# Side-chain recognition between a nanobody and a ketosteroid isomerase-related protein

The site on this ketosteroid isomerase-related protein, from the Terrabacteria group, poses a mixed chemical problem. Its helices and strands present methionines and aromatic rings, while nearby loops carry charges. A binder must cover nonpolar surface without stripping polar groups of water and leaving them unpaired.

Target sequence: MTKNQEFFQKVNEAFASGDVDFLMENLAEDIQWEMVGNQKIQGKESVMEMLEPMRGVTLKDYVTNNIITHGNVAVIEGKMTVPDDGKDKTYAFCDIYKLHKFKNGKIKELTAFLIEVDEA

Starting nanobody (VHH): EVQLVESGGGLVQAGGSLRLFCAASGFTFDDYLMAWLRQAPGKRREWVAYITSDGRTGYADSVRDRFTISRDNAKNTVSLQMNSLKPEDTAIYFCAAKSIYSILITLSFFEFDHWGQGTQVTVSS

Modelled complex:
């Protein structure tokens, strides 16, 4: 496993467990986080404000199928199931990360594709 | 049916105190971050305070150290204690709820899933 694959495995675990400190520590100052079809957040301070309420929130059904790395780019693909007003919703995700540099980089771009799916 | 019902608003002199209450029903209260927002005449709605399901709080700078948000998960209520009130605190105050699981889905802290009708607070000089 490459160093960048190990890093993104940790990023994935941090999202699943609400490890906001790890996530905030690894953002570039000019990060852009886009949820495709929804909205964009620009800048580290804005992303940190968005993330703080999720601190310690654990996602039990967060499954990572693939982590693909090439240079300063990574793709994390998987599924998650979350409670929603007395019933569960399942989402497939495909998140594209770009680090600001190849080695020991911080997350400069995150482009998230999130699609609700029927889970039998 | 989801409902958030605010109460406790009213007229108060500057320097005074009020306590707002919000009663919640129709959803799993413990899965939601609860918040107070306000809208003064001619202004955009702004957030005031939030409280997570496990009791962690955040406050807008304009109210820090004067307002205190709390929640009672057994009674499905959230409250806002407002001390040292100023005329600029005059607004309609709204209770709002956001699923703790939906933050990653919407990328918006301020896109709340449920809203109350609001309660008027008027602070006279």
């Amino acid at each position: 496993m490459t160093k960048n694959q190990e890093f993104f495995q940790k990023v994935n675990e941090a999202f699943a467990s609400g490890d906001v400190d790890f996530l905030m520590e690894n953002l570039a100052e000019d990060i852009q986080w886009e949820m495709v079809g929804n909205q964009k957040i620009q800048g580290k301070e804005s992303v940190m404000e968005m993330l703080e309420p999720m601190r310690g929130v654990t996602l039990k059904d967060y499954v990572t199928n693939n982590i693909i790395t090439h240079g300063n780019v990574a793709v994390i693909e998987g599924k998650m199931t979350v409670p929603d007003d007395g019933k569960d919703k399942t989402y497939a995700f495909c998140d594209i990360y770009k680090l600001h540099k190849f080695k020991n980089g911080k997350i400069k771009e995150l482009t998230a594709f999130l699609i609700e799916v029927d889970e039998a | 049916e989801v409902q958030l019902v605010e109460s406790g608003g009213g007229l108060v002199q500057a320097g005074g105190s009020l306590r707002l209450f919000c009663a919640a029903s129709g959803f799993t209260f413990d899965d939601y971050l609860m918040a107070w927002l306000r809208q003064a005449p001619g202004k955009r709605r702004e957030w005031v305070a939030y409280i997570t399901s496990d009791g962690r709080t955040g406050y807008a700078d304009s109210v820090r150290d004067r307002f205190t948000i709390s929640r009672d998960n057994a009674k499905n209520t959230v409250s806002l204690q407002m001390n040292s009130l100023k005329p600029e605190d005059t607004a309609i105050y709204f209770c709002a709820a956001k699923s703790i699981y939906s933050i990653l889905i919407t990328l918006s802290f301020f896109e709340f899933d449920h809203w109350g009708q609001g309660t008027q607070v008027t602070v006279s000089s």

Numbering is sequential along each chain, not by an antibody scheme. All structures and binding outcomes here are computed, not measured. Each step compares a variant with the reference, the best design so far, and its substitutions are carried forward only if it becomes the new reference.

Step 1. If Y32H and Y101H are introduced, binding is predicted to weaken. In the reference, Tyr32 of CDR1 hydrogen-bonds to target Asp85, and Tyr101 of CDR3 lies against target Val57, Leu59, Val82 and Pro83. The smaller, more polar histidine may cover that patch poorly, but the variant cannot be placed reliably on the target.

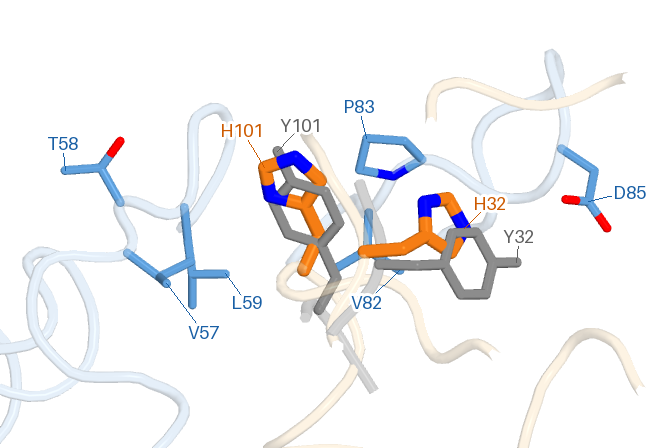
Y101H and Y32H near target Val57, Val82, Pro83 and Asp85, with old side chains gray, new ones orange and target residues blue. In every panel, a dashed line is a polar contact in that particular model; some don't hold up in repeat predictions, and the text doesn't count them.

Step 2. Predicted binding after Y32F and Y101L is worse than that of the reference. Phenylalanine lacks a hydroxyl to offer target Asp85, and leucine lacks the broad ring that meets target Val82 and Pro83. Either loss could matter, though the modelled complex is too uncertain to tell.

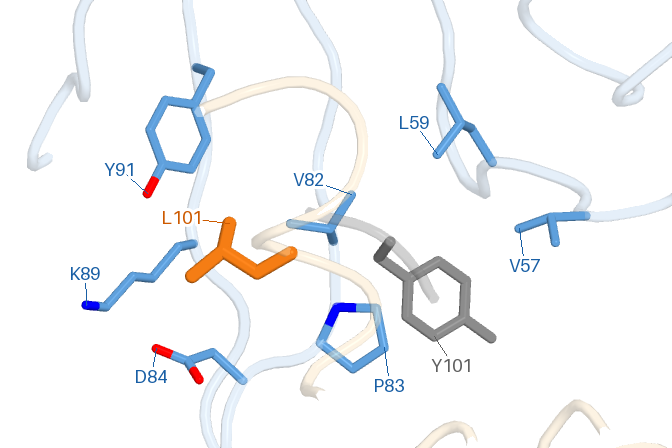
Y101L among target Val57, Leu59, Val82 and Pro83.

Step 3. With I103T and L104I, the binder is expected to bind less tightly. Its Ile103 normally covers target Met50, Pro53 and Met54, and its Leu104 meets target Phe15 and Met54. Added polarity and shifted branching may suit this nonpolar helical surface badly, but no dependable arrangement emerges for the variant.

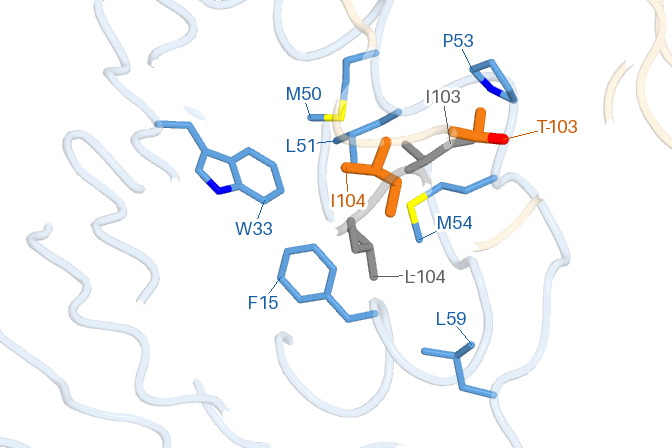
L104I and I103T, laid onto the earlier design's pose, near target Phe15, Met50, Pro53 and Met54.

Step 4. If T52V and T106R are introduced, predicted binding stays about the same. In CDR2, Val52 rests on target Pro53, which threonine only grazed. In CDR3, Arg106 merely brushes target Asn38 and loses the backbone hydrogen bond that Thr106 made to target Gln39. Gain and loss may cancel.

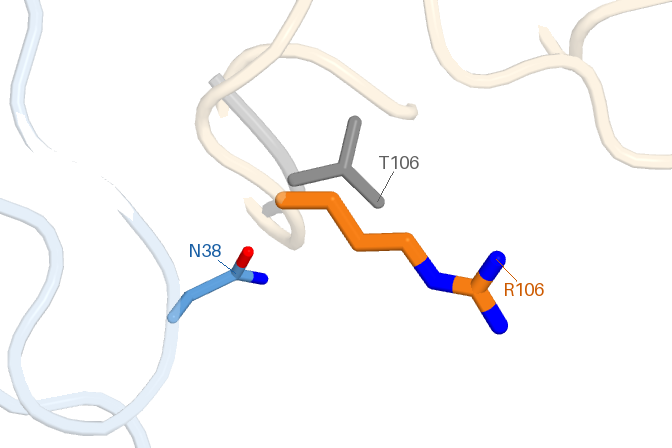
T106R beside target Asn38.

Step 5. Modelled binding after T52D and S108D is worse than that of the reference. Binder Thr52 lies at the edge of target Pro53, and binder Ser108 skirts target Gln39 and Met50. Carboxylates may be costly to dehydrate there, although the variant's contacts cannot be assigned with confidence.

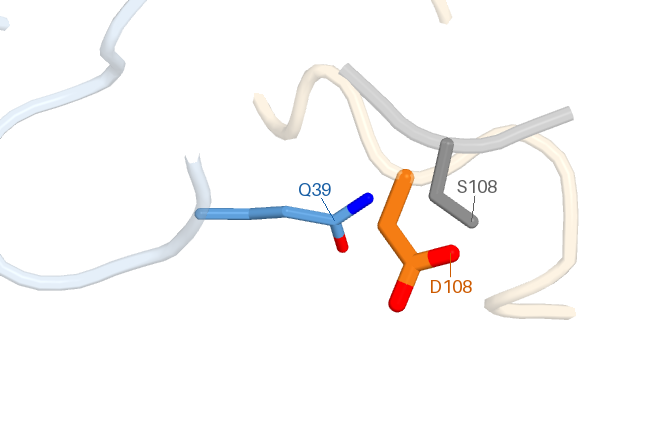
S108D beside target Gln39.

Step 6. With Y32M and E111I, the binder is expected to bind about as tightly. Position 32 gives up its hydrogen bond to target Asp85, and position 111 its faint contact with target Asn38 and Gln39. Both seem dispensable, though gains elsewhere, including a hydrogen bond from binder Arg56 to the backbone of target Pro53, may compensate.

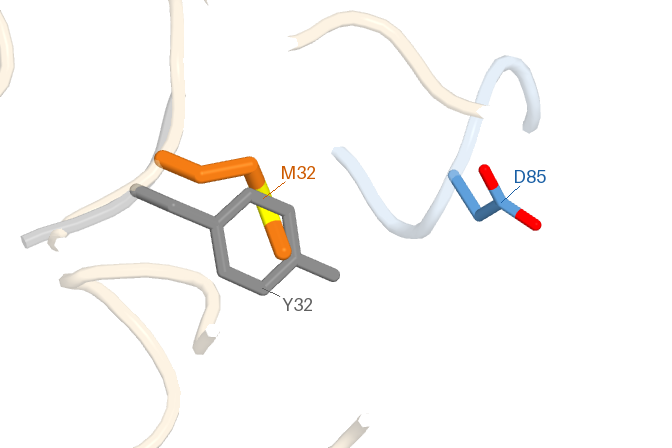
Y32M near target Asp85.

Step 7. If T52V and F109P are introduced, binding is predicted to improve, and this variant becomes the reference. Binder Val52 settles on target Pro53, while position 109 in CDR3 shifts from that residue to target Met50. Proline may also stiffen the loop. T52V brought no net gain in step 4, which hints at a role for F109P, but neither is tested alone.

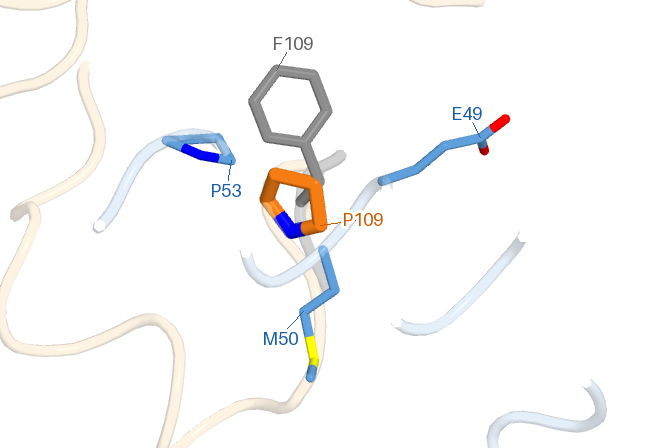
F109P near target Glu49, Met50 and Pro53.

Step 8. Predicted binding after V52F and I103F is far worse than that of the reference. Both rings reach target Pro53, but position 103 leaves target Met50. Binder Leu33 also loses target Pro53, and binder Arg56 its hydrogen bond to the backbone of target Glu52. The added bulk probably crowds a closely fitted region.

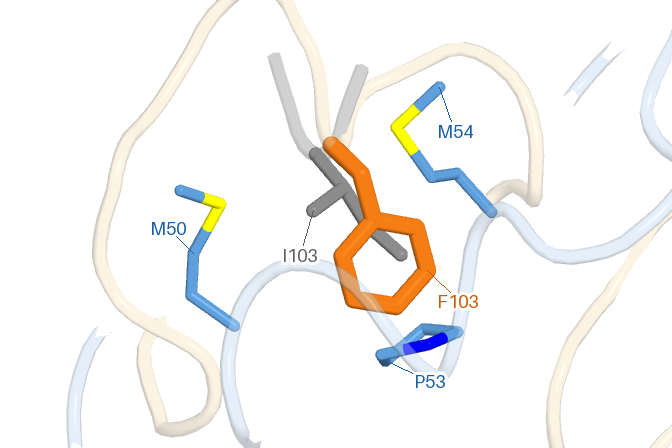
I103F near target Met50, Pro53 and Met54.

Step 9. With I100V and D113R, the binder is expected to bind less tightly. In CDR3, the shorter Val100 still meets target Val57, and Arg113 forms salt bridges with target Asp84 and Asp85, where aspartate had no lasting partner. These apparently favorable contacts do not explain the result.

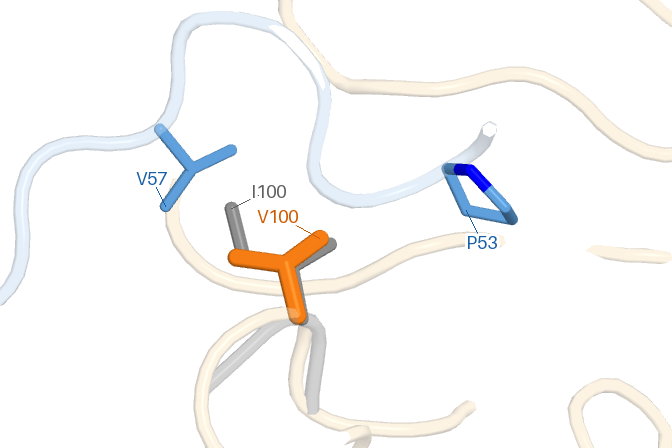
I100V near target Pro53 and Val57.

Step 10. If I103W and L107V are introduced, binding is predicted to weaken greatly. Binder Trp103 trades target Met50 and Pro53 for Phe15, Leu51 and Met54. Binder Leu107 had covered the target's strand residues Trp33, Met35, Gln39 and Ile41, a surface that valine scarcely reaches, and the backbone hydrogen bonds to Gln39 disappear. Excess bulk at one position, too little at the other, or both may unseat CDR3.

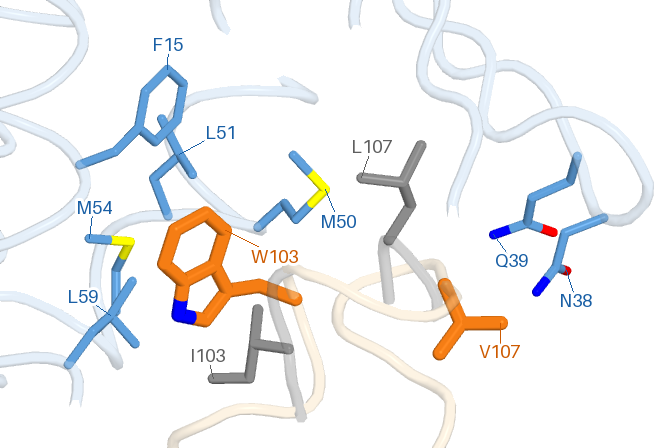
L107V and I103W near target Phe15, Gln39, Met50, Leu51 and Met54.

Step 11. Computed binding after S99N and L107F is better than that of the reference, and both substitutions are carried forward. Binder Asn99 hydrogen-bonds to the backbone of target Pro83, which serine hardly reached. Binder Phe107 keeps leucine's contacts and adds target Lys40 and Met50. Both the longer polar group and the broader nonpolar face plausibly contribute.

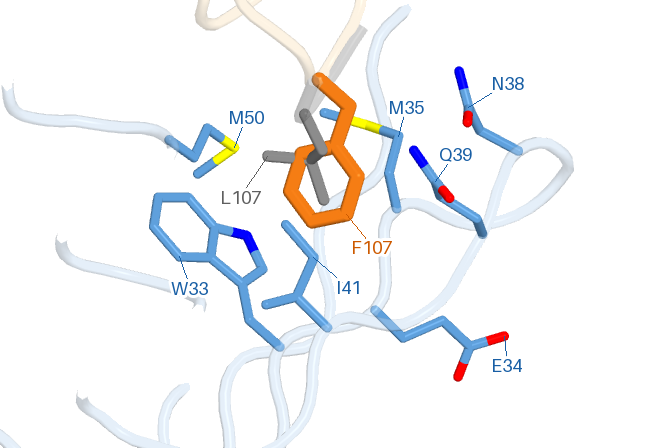
L107F near target Trp33, Met35, Gln39, Ile41 and Met50.

Step 12. With T106S and H114K, the binder is expected to bind just as tightly. Position 106 loses a backbone hydrogen bond to target Asn38, while binder Lys114 turns a glancing contact with target Asp85 into a salt bridge. The changes may offset each other, or water may compete away the ion pair's benefit.

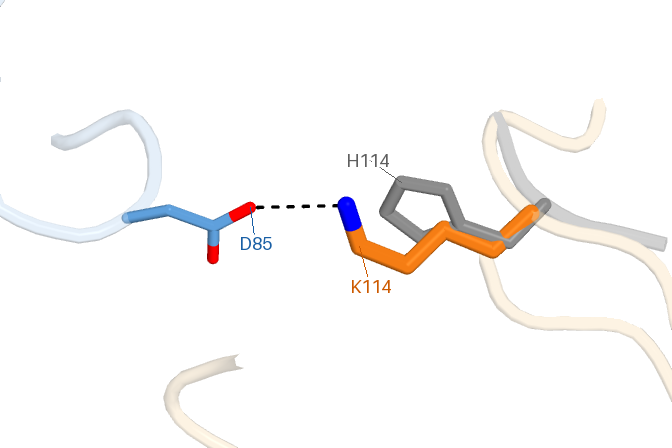
H114K beside target Asp85.

Step 13. If T28D and F107M are introduced, predicted binding stays about the same. In CDR1, Asp28 gains a backbone hydrogen bond to target Asp85, although it also brings like charges closer. Binder Met107 covers much the same surface as phenylalanine, and backbone bonding to target Gln39 passes to binder Thr106. An aromatic ring thus seems unnecessary at 107.

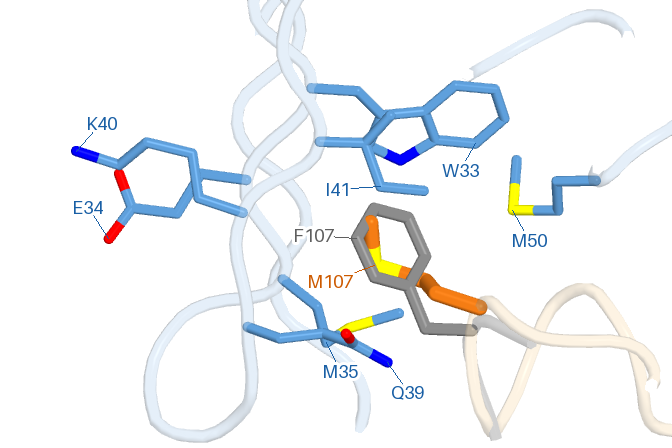
F107M near target Trp33, Glu34, Met35, Gln39 and Ile41.

Step 14. Predicted binding after G58K and F107M is better than that of the reference, which this variant replaces. Binder Met107 again spans target Trp33, Met35, Gln39, Ile41 and Met50. In CDR2, Lys58 just reaches target Glu49, where glycine had no stable contact. The contrast with step 13 points to the accompanying substitution: lysine may add electrostatic attraction, or T28D may have masked a benefit of methionine.

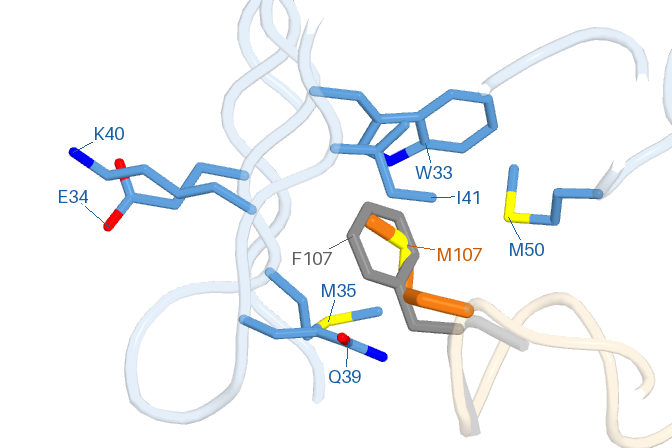
F107M near target Trp33, Met35, Gln39, Ile41 and Met50.

Step 15. With F27L and S102R, the binder is expected to bind about as tightly. Position 27 remains at the fringe of target Asp85. Binder Arg102, replacing a serine that skimmed target Val82, hydrogen-bonds to target Tyr91 but approaches target Lys89. Repulsion may cancel the new bond.

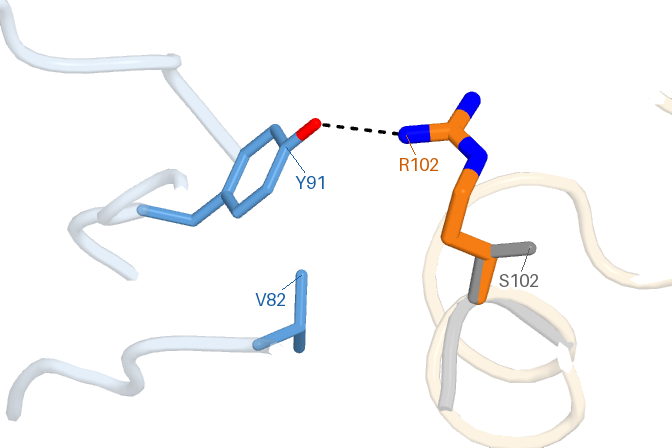
S102R near target Val82 and Tyr91.

Step 16. If R56E and M107W are introduced, binding is predicted to weaken greatly. Binder Arg56 hydrogen-bonds to the backbone of target Glu52, Pro53 and Arg55. Glutamate cannot donate those bonds, even though its charge complements target Arg55. Binder Trp107 loses target Trp33, perhaps through its bulk, so either substitution may be responsible.

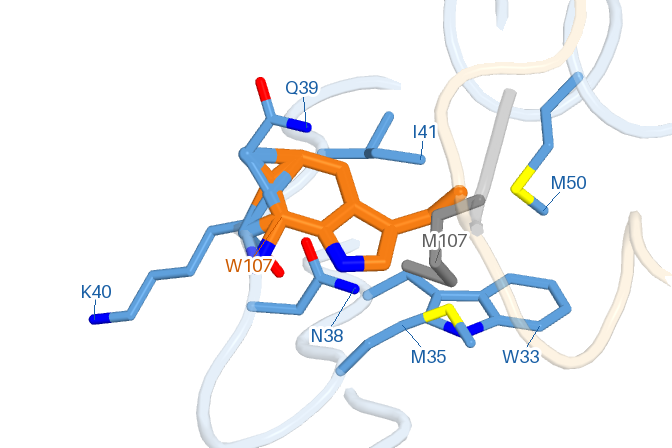
M107W near target Trp33, Met35, Gln39, Ile41 and Met50.

Step 17. Modelled binding after K58N and M107S is worse than that of the reference. Binder Asn58 no longer reaches target Glu49. Binder Ser107 hydrogen-bonds to target Trp33 but gives up methionine's broad nonpolar contact, probably a poor exchange.

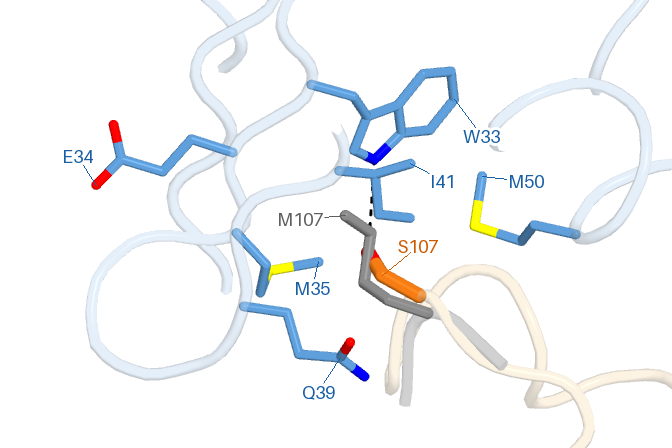
M107S near target Trp33, Met35, Ile41 and Met50.

The best design of the series is that of step 14, which is predicted to bind far better than the start and has a confidently modelled interface. It differs from the start by T52V, G58K, S99N, L107M and F109P.

Final sequence: EVQLVESGGGLVQAGGSLRLFCAASGFTFDDYLMAWLRQAPGKRREWVAYIVSDGRTKYADSVRDRFTISRDNAKNTVSLQMNSLKPEDTAIYFCAAKNIYSILITMSPFEFDHWGQGTQVTVSS

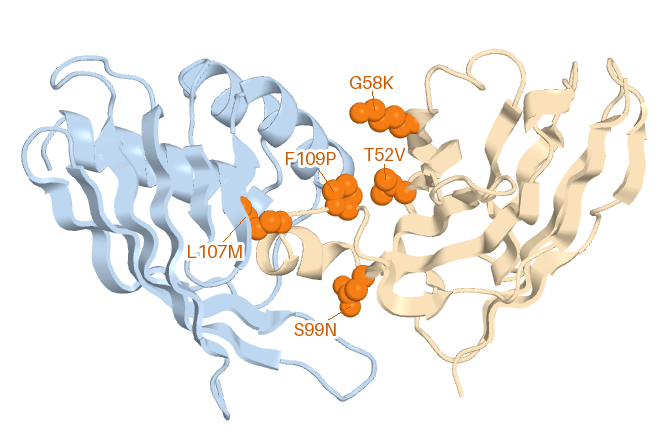
The final complex, with the target pale blue, the binder pale orange and side chains that differ from the start as orange spheres.

The predictions favor a binder whose CDR3 supplies closely fitted nonpolar side chains. Binder Ile100 and Tyr101 cover the region around target Val57, binder Ile103 and Leu104 meet the helices, and binder Ile105 reaches target Tyr91 and Leu114. Methionine or phenylalanine at 107 suits the strand surface around target Trp33. Target Pro53 is surrounded by binder Leu33, Tyr50 and the compact Val52 and Pro109.

Around this core, the favored design pairs binder Arg56 and Asn99 with target backbone, binder Thr28 with target Asp85, and the backbone of binder Thr106 with target Gln39. It also places binder Lys58 near target Glu49. Because substitutions come in pairs, individual cautions remain inferences. The predictions disfavor large rings at binder positions 52 and 103, small residues or tryptophan at 107, acids at 52, 56 and 108, and the loss of Tyr101, and they show no net gain for variants that add salt bridges to target Asp84 or Asp85.